# Mutating a minibinder against RimM

The starting design is a 79-residue, mostly helical minibinder that lays a short strand alongside a strand of its target, ribosome maturation factor RimM from Winkia.

Target sequence: MNDNLMRVGVIGPAKGLKGGAIVDVRTDSASARFAPGTVLQIDGNDYTVRSFYRSGKRWVVTFEEITTREEIEAMRGKVVSFDVSEEELDEGEFYASELEGLPIYDPQGNKLGSISGLEFGIGQDRLKVTTETGTFLVPFVKAIVQVDLQAERVVVDAPAGLLGD

Starting design: QLSGNMSLEQAGEQLKRAIRARLQDRGRITTFERFEQIFARAFKAMLEFKKKNDLDPKRALDQFVNNDKLFDKAVFRAQ

Folding the sequences together gives this model.
């Protein structure tokens, strides 16, 4: 067994006719492990999660590669595994559209402005931040930028000069 | 002109460019720290691909980044 594989669930009965299955979830991090787009392994083969949702008391999963009831029924009872070397999977990764327009604040809670755009770069990506005094490029690094999508806000702890000061 | 003369360091730098381009094409943006994790995984995968196919760094880079299945798995599997 690959040392980096962690069991995250077991395929249960098929649900519906289009390749969905009830899954017996064996992880405390189900939202991360079964997030759409995650690649999971079953019997040494890779499968990409298409959807993961709760139906009553049970979880249902579908995969991009498995589209019929017959296909998923053949997998009933098989262990679903995740390569744990990918454990920081979604932290620090965002859709650009989720960030555009978000308000930004300093660490003291004062509103500074908003994200007005993104600049993709070879060395690092940058946030375009518009404040009362202008538009500035802010390096997208953890020491400077903290994103809270649930609160729909961004904190920018800018070193002196970065925002025109 | 760079074929057979490209170092692994030079191939790694070009791999970073390819990863950035692929992320941007998919509307994704990352912190620097997350990008470094993606790069480390992709570089390891490229080295395995190079060894399996007995390739020099330039050819390994070119073939790896143009194999959409392998490259996308390396870049986006981090979810």
């Amino acid at each position: 067994m690959n040392d980096n594989l962690m069991r995250v669930g077991v395929i249960g009965p098929a649900k519906g006719l289009k390749g969905g299955a009830i899954v017996d979830v064996r992880t405390d991090s189900a939202s991360a492990r079964f997030a759409p787009g995650t690649v999971l392994q079953i019997d040494g083969n890779d499968y990409t999660v298409r959807s993961f949702y709760r139906s009553g008391k049970r979880w249902v999963v579908t995969f991009e590669e498995i589209t019929t009831r017959e296909e998923i029924e053949a997998m009933r009872g098989k262990v679903v595994s995740f390569d744990v070397s990918e454990e920081e999977l979604d932290e620090g990764e965002f859709y650009a559209s989720e960030l555009e327009g978000l308000p930004i604040y300093d660490p003291q809670g004062n509103k500074l402005g908003s994200i007005s755009g993104l600049e993709f770069g070879i060395g690092q990506d940058r946030l375009k931040v518009t404040t009362e005094t202008g538009t500035f490029l802010v390096p997208f690094v953890k020491a400077i930028v903290q994103v809270d999508l649930q609160a729909e806000r961004v904190v920018v702890d800018a070193p002196a000069g970065l925002l025109g000061d | 002109q760079l074929s057979g003369n490209m170092s692994l360091e030079q191939a790694g730098e070009q791999l970073k460019r390819a990863i950035r381009a692929r992320l941007q094409d998919r509307g994704r943006i990352t912190t620097f720290e997350r990008f470094e994790q993606i790069f480390a995984r992709a570089f390891k995968a490229m080295l395995e691909f190079k060894k399996k196919n007995d390739l020099d760094p330039k050819r390994a880079l070119d073939q790896f980044v143009n194999n959409d299945k392998l490259f996308d798995k390396a870049v986006f599997r981090a979810q």

Binder I29 pairs its backbone with target F94 and sits among target F94, L118, F120, D125 and F140. Nearby, binder G27, T31 and F32 form backbone hydrogen bonds with target A96, G92 and F140, respectively. From the binder's first helix, R20 hydrogen-bonds to the target's G121–G123 loop and forms a salt bridge with target D125. From the second, E33 meets target V141 and K142, while R34 pairs with target E93.

All structures and changes in binding here come from computation, not measurement.

## The strand and its flanking helices

The Q24M+F32D mutant is predicted to outperform the starting design in binding. Binder M24 rests against target F120, as the glutamine did. Binder D32, at the start of the second helix, keeps the backbone bond to target F140 and adds a hydrogen bond to target Q124 and contact with V141. The pose shifts, and binder T30 gains a hydrogen bond to target D125. Methionine plausibly suits an aromatic neighbor and aspartate a polar one, though this mutant cannot separate their effects. It becomes the working design.

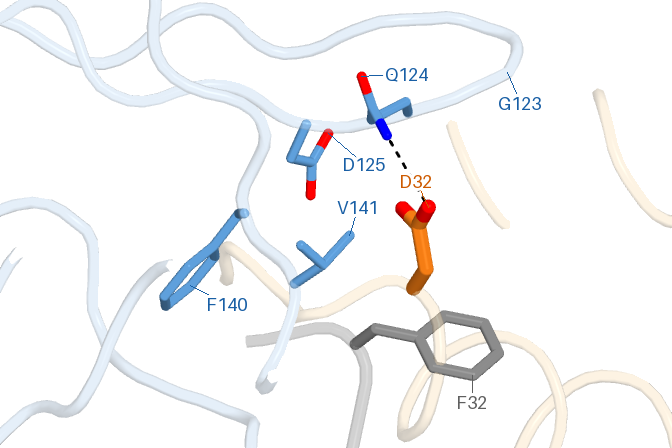
F32D near target Q124, F140 and V141, with the old side chain gray, the new one orange and target residues blue. The close-ups each come from a single predicted structure, whose polar contacts are dashed; the text counts only contacts that most of the models share.

I29V+F76D may render the binder less potent than the working design, according to the prediction. Binder V29 keeps its backbone pairing and hydrophobic neighbors but no longer reaches target D125, and binder T30 loses a hydrogen bond to that residue. In the binder's fourth helix, D76 gives up a marginal contact with target E93. Valine may underfill the site, but either mutation could be responsible. Neither is kept.

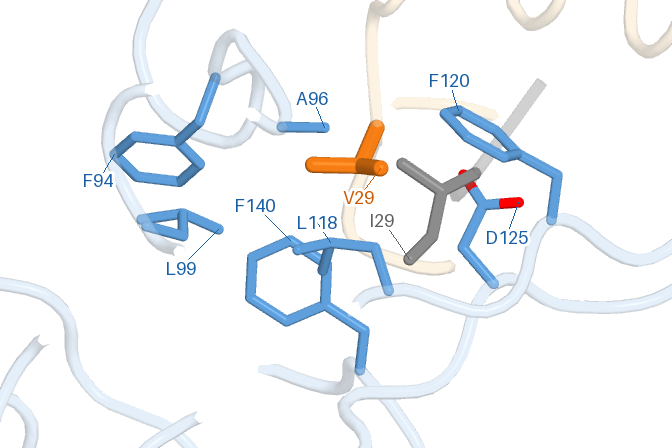
I29V among target F94, L118, F120, D125 and F140.

Introduced into the working design, E33Q produces a predicted loss in binding. Binder Q33 still touches target K142 but lacks the hydrogen bond to its backbone, and a new salt bridge from binder R77 to target D90 does not compensate. The two side chains are similar in size, suggesting that the carboxylate matters as a strong hydrogen-bond acceptor beside a lysine. E33 stays.

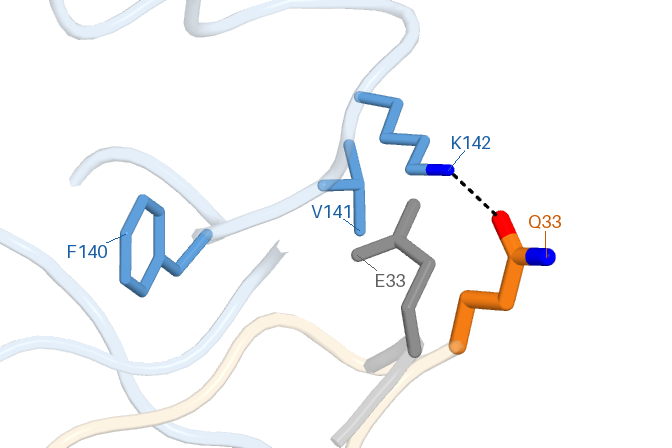
E33Q beside target F140, V141 and K142.

The T30F mutant's predicted binding falls far below that of the working design. On the binder strand, T30 lies against target E93 and hydrogen-bonds to target D125. The mutant cannot be placed reliably on the target, so its contacts are unknown. A bulky ring with no hydroxyl probably fits this polar spot poorly, and threonine is retained.

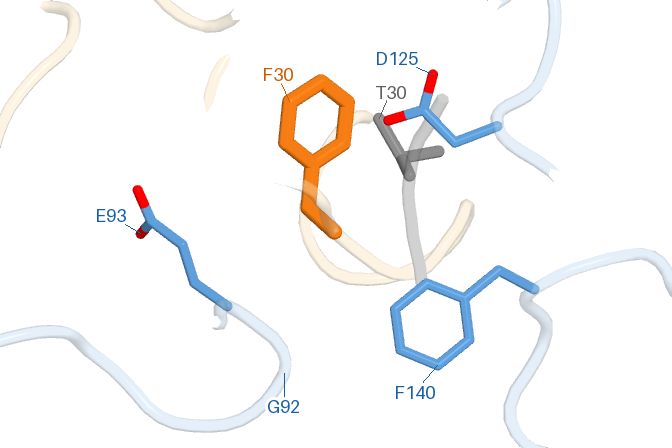
T30F with target G92, E93, D125 and F140.

D32V is expected to make the binder less potent than the working design. Binder V32 keeps the backbone bond to target F140 and still touches target Q124 and V141, but loses the hydrogen bond to Q124. The binder shifts, and its R20 loses bonds to the backbone of target I122 and G123, although binder R17 now meets I122. Aspartate's hydrogen bond may therefore help position the wider interface. D32 stays.

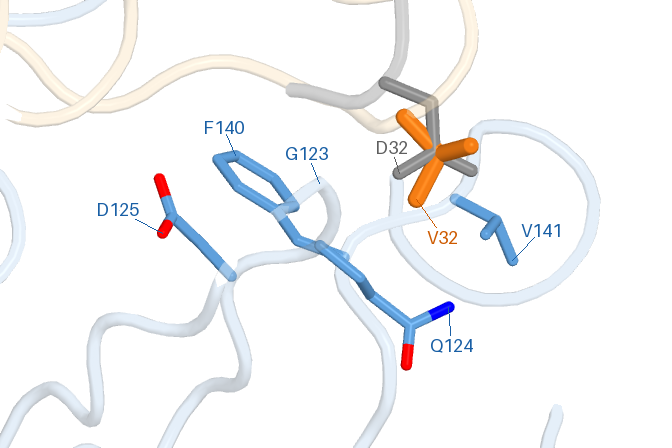
D32V near target Q124, F140 and V141.

## The periphery

Adding K51E+F76L to the working design produces a computed gain in binding. Binder position 51, in the second helix, has no stable target contact before or after, and L76 loses the phenylalanine's faint contact with target E93. Binder R77 gains a salt bridge to target E86. Contacts at the mutated positions do not explain the gain, which may be indirect. Both mutations are carried forward.

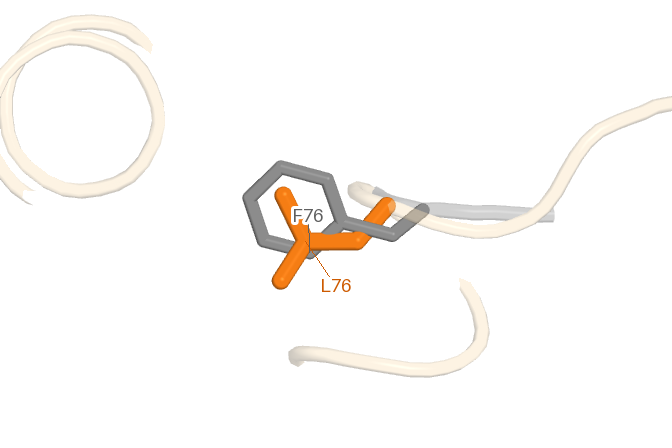
F76L with the old binder laid onto the new pose and no target residue close enough to draw.

## The hydrophobic patch and neighboring loops

The I29L+E33H mutant underperforms the working design by a wide margin in predicted binding. Binder L29 keeps the backbone bond to target F94 but no longer nestles against that residue. Binder H33 still touches target K142, yet loses the bond to its backbone and the contact with target V141. Both leucine's different branching and the missing carboxylate may contribute. The pair is dropped.

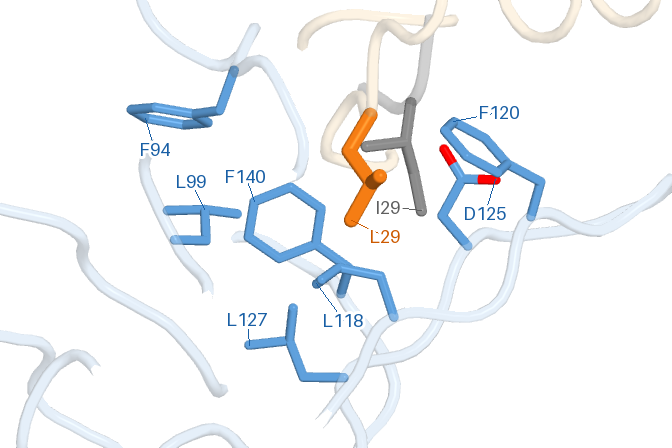
I29L among target F94, L118, F120, L127 and F140.

R20L+R77N may leave the binder about as potent as the working design, as modelled. Binder L20 rests on target G121 and I122 without arginine's hydrogen bonds or its salt bridge to target D125, and binder N77 lets go of target E86. In the shifted pose, binder K16 and F35 reach target I122, while binder T30 and D32 lose hydrogen bonds. New packing may offset the lost polar contacts. The working design is unchanged.

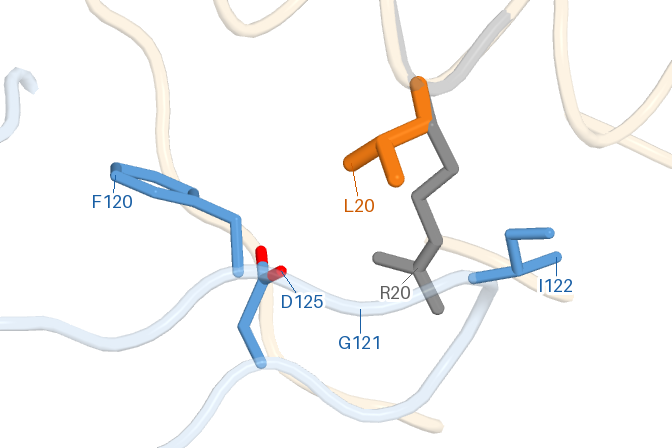
R20L near target G121, I122 and D125, with the old binder laid onto the new pose.

In the working design, D32A+E33N produces a large predicted loss in binding. Binder A32 retains only its backbone bond to target F140, binder N33 has no lasting contact, and binder T30 loses a hydrogen bond to target D125. Backbone pairing alone appears insufficient to anchor the start of the second helix. Neither mutation is kept.

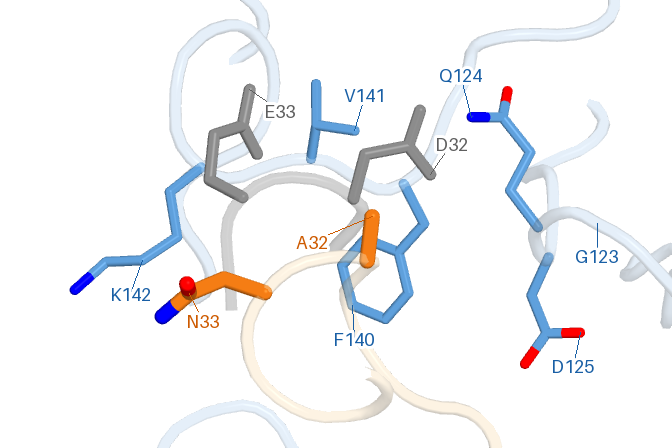
D32A+E33N near target Q124, F140, V141 and K142.

The I29Q+R34H mutant's computed binding trails far behind the working design's. Binder I29 normally occupies the hydrophobic patch, while R34 forms salt bridges with target D90 and E93. No dependable pose emerges to show what replaces these contacts. Burying a polar amide among aromatic rings is a likely cost, but the histidine's share is unknown. Both are discarded.

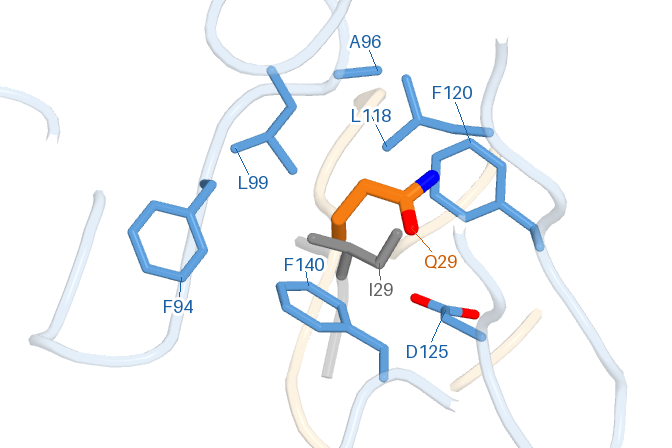
I29Q with target F94, L118, F120 and F140.

D32A+E33D is predicted to render the binder far less potent than the working design. Binder A32 again loses target Q124 and V141, binder D33 makes no stable contact, and binder T30 loses a hydrogen bond to target D125. Keeping a negative charge at position 33 is not enough here, perhaps because aspartate is too short to reach target K142. The working design stands.

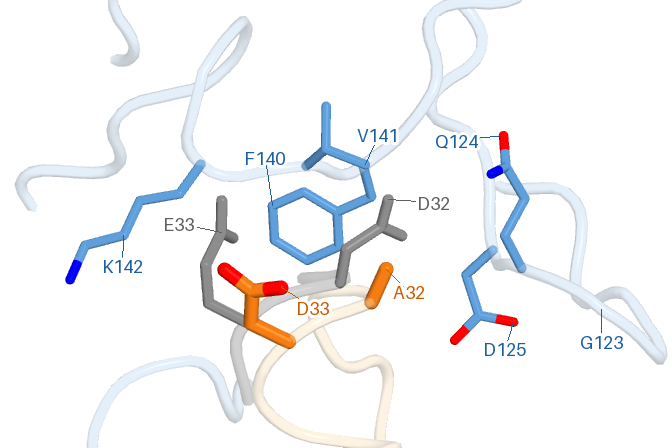
D32A+E33D near target Q124, F140, V141 and K142.

## The target's acidic loop

Introduced into the working design, R34A produces a large predicted gain in binding. Binder A34 gives up the salt bridges to target D90 and E93 and touches only target G92. Binder R77 also loses its bridge to target E86. Meanwhile, binder R28 gains contact with target E87 and a hydrogen bond to the E88 backbone, and binder T31 gains one to the backbone of target G92. Removing a long side chain may let this loop settle against the binder in a way that outweighs the lost charge pairs. R34A joins the working design.

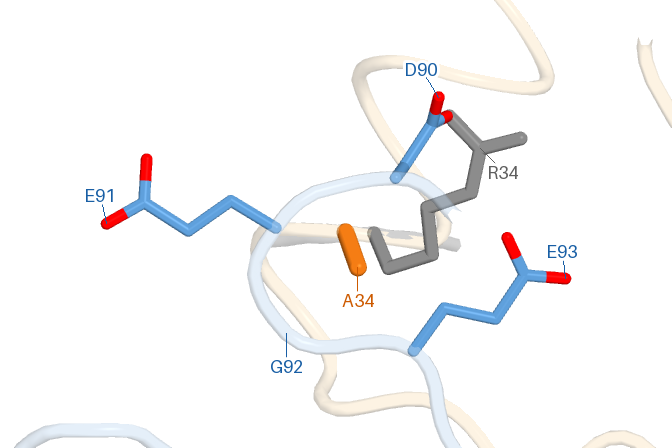
R34A beside target D90, E91, G92 and E93.

The T31S mutant's predicted binding parallels the working design's. Just past the binder strand, S31 preserves the hydrogen bonds to target G92 and the contact with F140, so threonine's methyl group seems dispensable. Binder T30 trades a hydrogen bond to target D125 for one to E93, and binder I29 and I38 pick up target L99 and D90, respectively. T31 is retained.

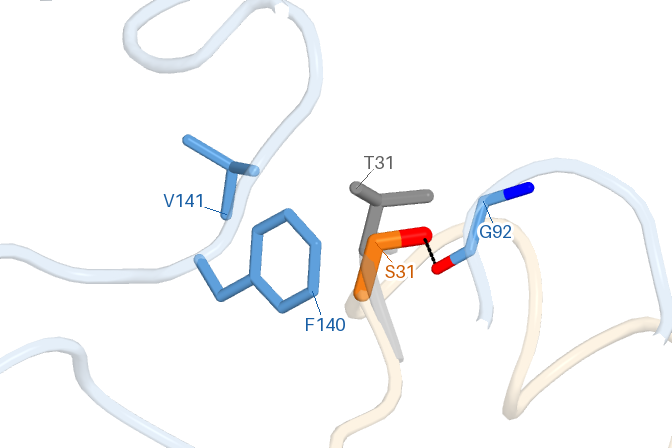
T31S near target G92, F140 and V141.

R77K is expected to leave the binder roughly as potent as the working design. In the binder's tail, R77 now forms salt bridges with target E88 and D90 and bonds to the L89 backbone. Lysine keeps the D90 bridge and still touches E88, while binder T31 loses a hydrogen bond to target G92. The missing interactions appear to matter little overall. The mutation is not adopted.

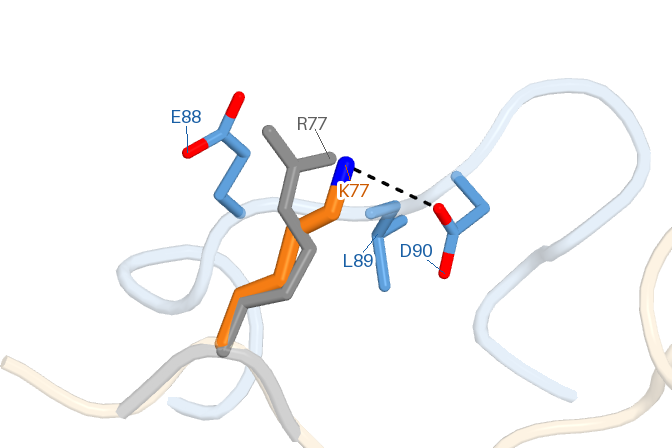
R77K near target E88, L89 and D90, with the old binder laid onto the new pose.

Added to the working design, R26M+R77E produces essentially no net change in computed binding. At the end of the binder's first helix, M26 exchanges glancing contacts with target G37, E87 and Y95 for packing against target N4 and V84. Binder E77 leaves the acidic loop for a hydrogen bond to target S29 and a salt bridge with target R33. Binder R28 loses target E87 and E88, while binder I38, K69 and A78 gain contacts. Gains and losses may cancel, and neither mutation is kept.

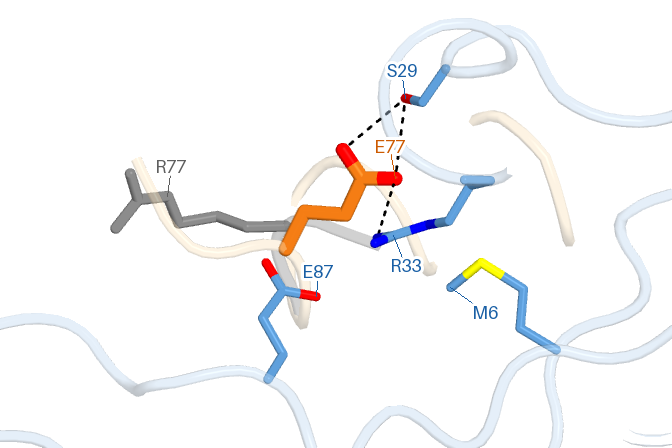
R77E near target S29, R33 and E87, with the old binder laid onto the new pose.

## The first helix and the following turn

The R20K+L23N mutant greatly underperforms the working design in modelled binding. Binder K20 keeps the salt bridge to target D125 but loses the bonds to the backbone of target I122 and G123. Binder N23 loses leucine's light contact with target E93 and F120. The pose shifts, and binder R28 loses contacts with target E87, E88 and E93. Since R20L+R77N also lacks the position 20 hydrogen bonds and is tolerated, their loss is an incomplete explanation. Asparagine, a poor helix former, may add to the cost. The pair is dropped.

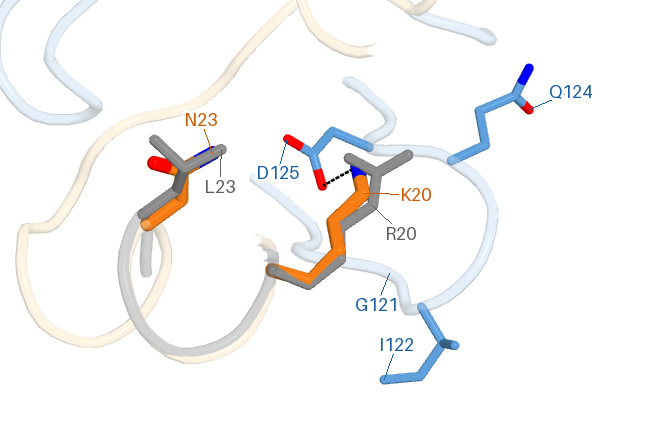
R20K+L23N near target G121, I122, Q124 and D125, with the old binder laid onto the new pose.

L23K+G27N is predicted to leave the binder about as potent as the working design. Binder K23 gains a salt bridge to target D125, and N27 preserves the turn's backbone bond to target A96. Binder R28 loses packing against target E87, and binder T31 loses a hydrogen bond to target G92, possibly offsetting the new bridge. Neither mutation is carried forward.

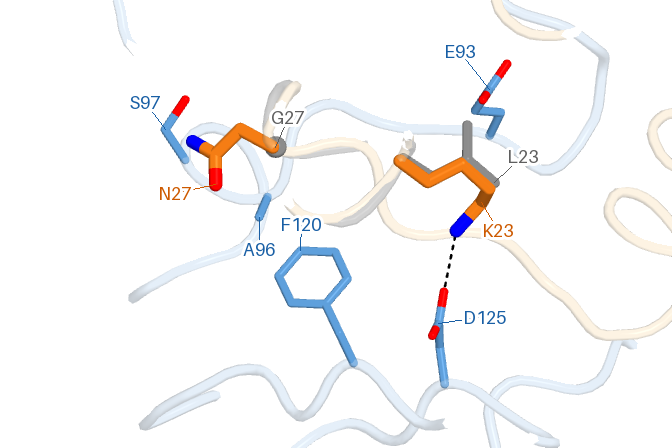
L23K+G27N near target E93, A96, F120 and D125, with the old binder laid onto the new pose.

## The whole interface

The best design carries Q24M+F32D+R34A+K51E+F76L. It is predicted to bind far better than the starting design, and its interface is modelled with confidence.

Final design: QLSGNMSLEQAGEQLKRAIRARLMDRGRITTDEAFEQIFARAFKAMLEFKEKNDLDPKRALDQFVNNDKLFDKAVLRAQ

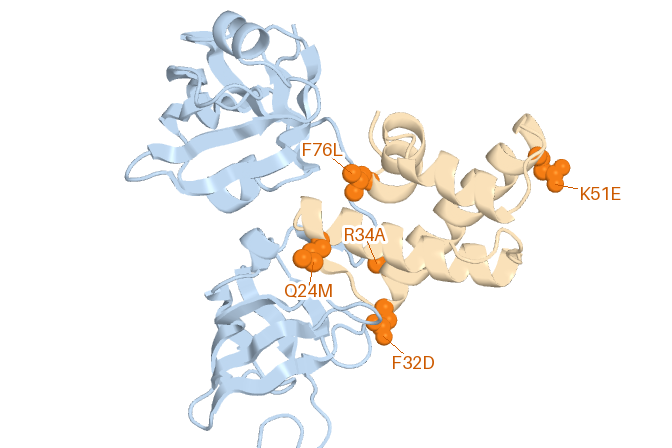
The final complex, with the target pale blue, the binder pale orange and side chains that differ from the start as orange spheres.

The predictions favor a binder strand paired with target F94, with isoleucine at position 29 filling the patch of target F94, L118, F120 and F140. Next to it, they favor threonine at 30 for target D125 and threonine or serine at 31 for target G92. The second helix does best starting with aspartate at 32 for target Q124 and glutamate at 33 for target K142, followed by a small alanine at 34, despite the acidic target residues nearby.

Around this core, binder R20 engages target I122, G123 and D125, binder M24 covers target F120, and binder R28 meets the acidic loop. Binder position 77 appears tolerant, while E51 and L76 are supported only as a pair. The predictions argue against a bulky ring at binder position 30, removing the carboxylate at 32 or 33, and arginine at 34. They also disfavor replacing I29 or shortening E33, although that evidence comes entirely from combined mutations.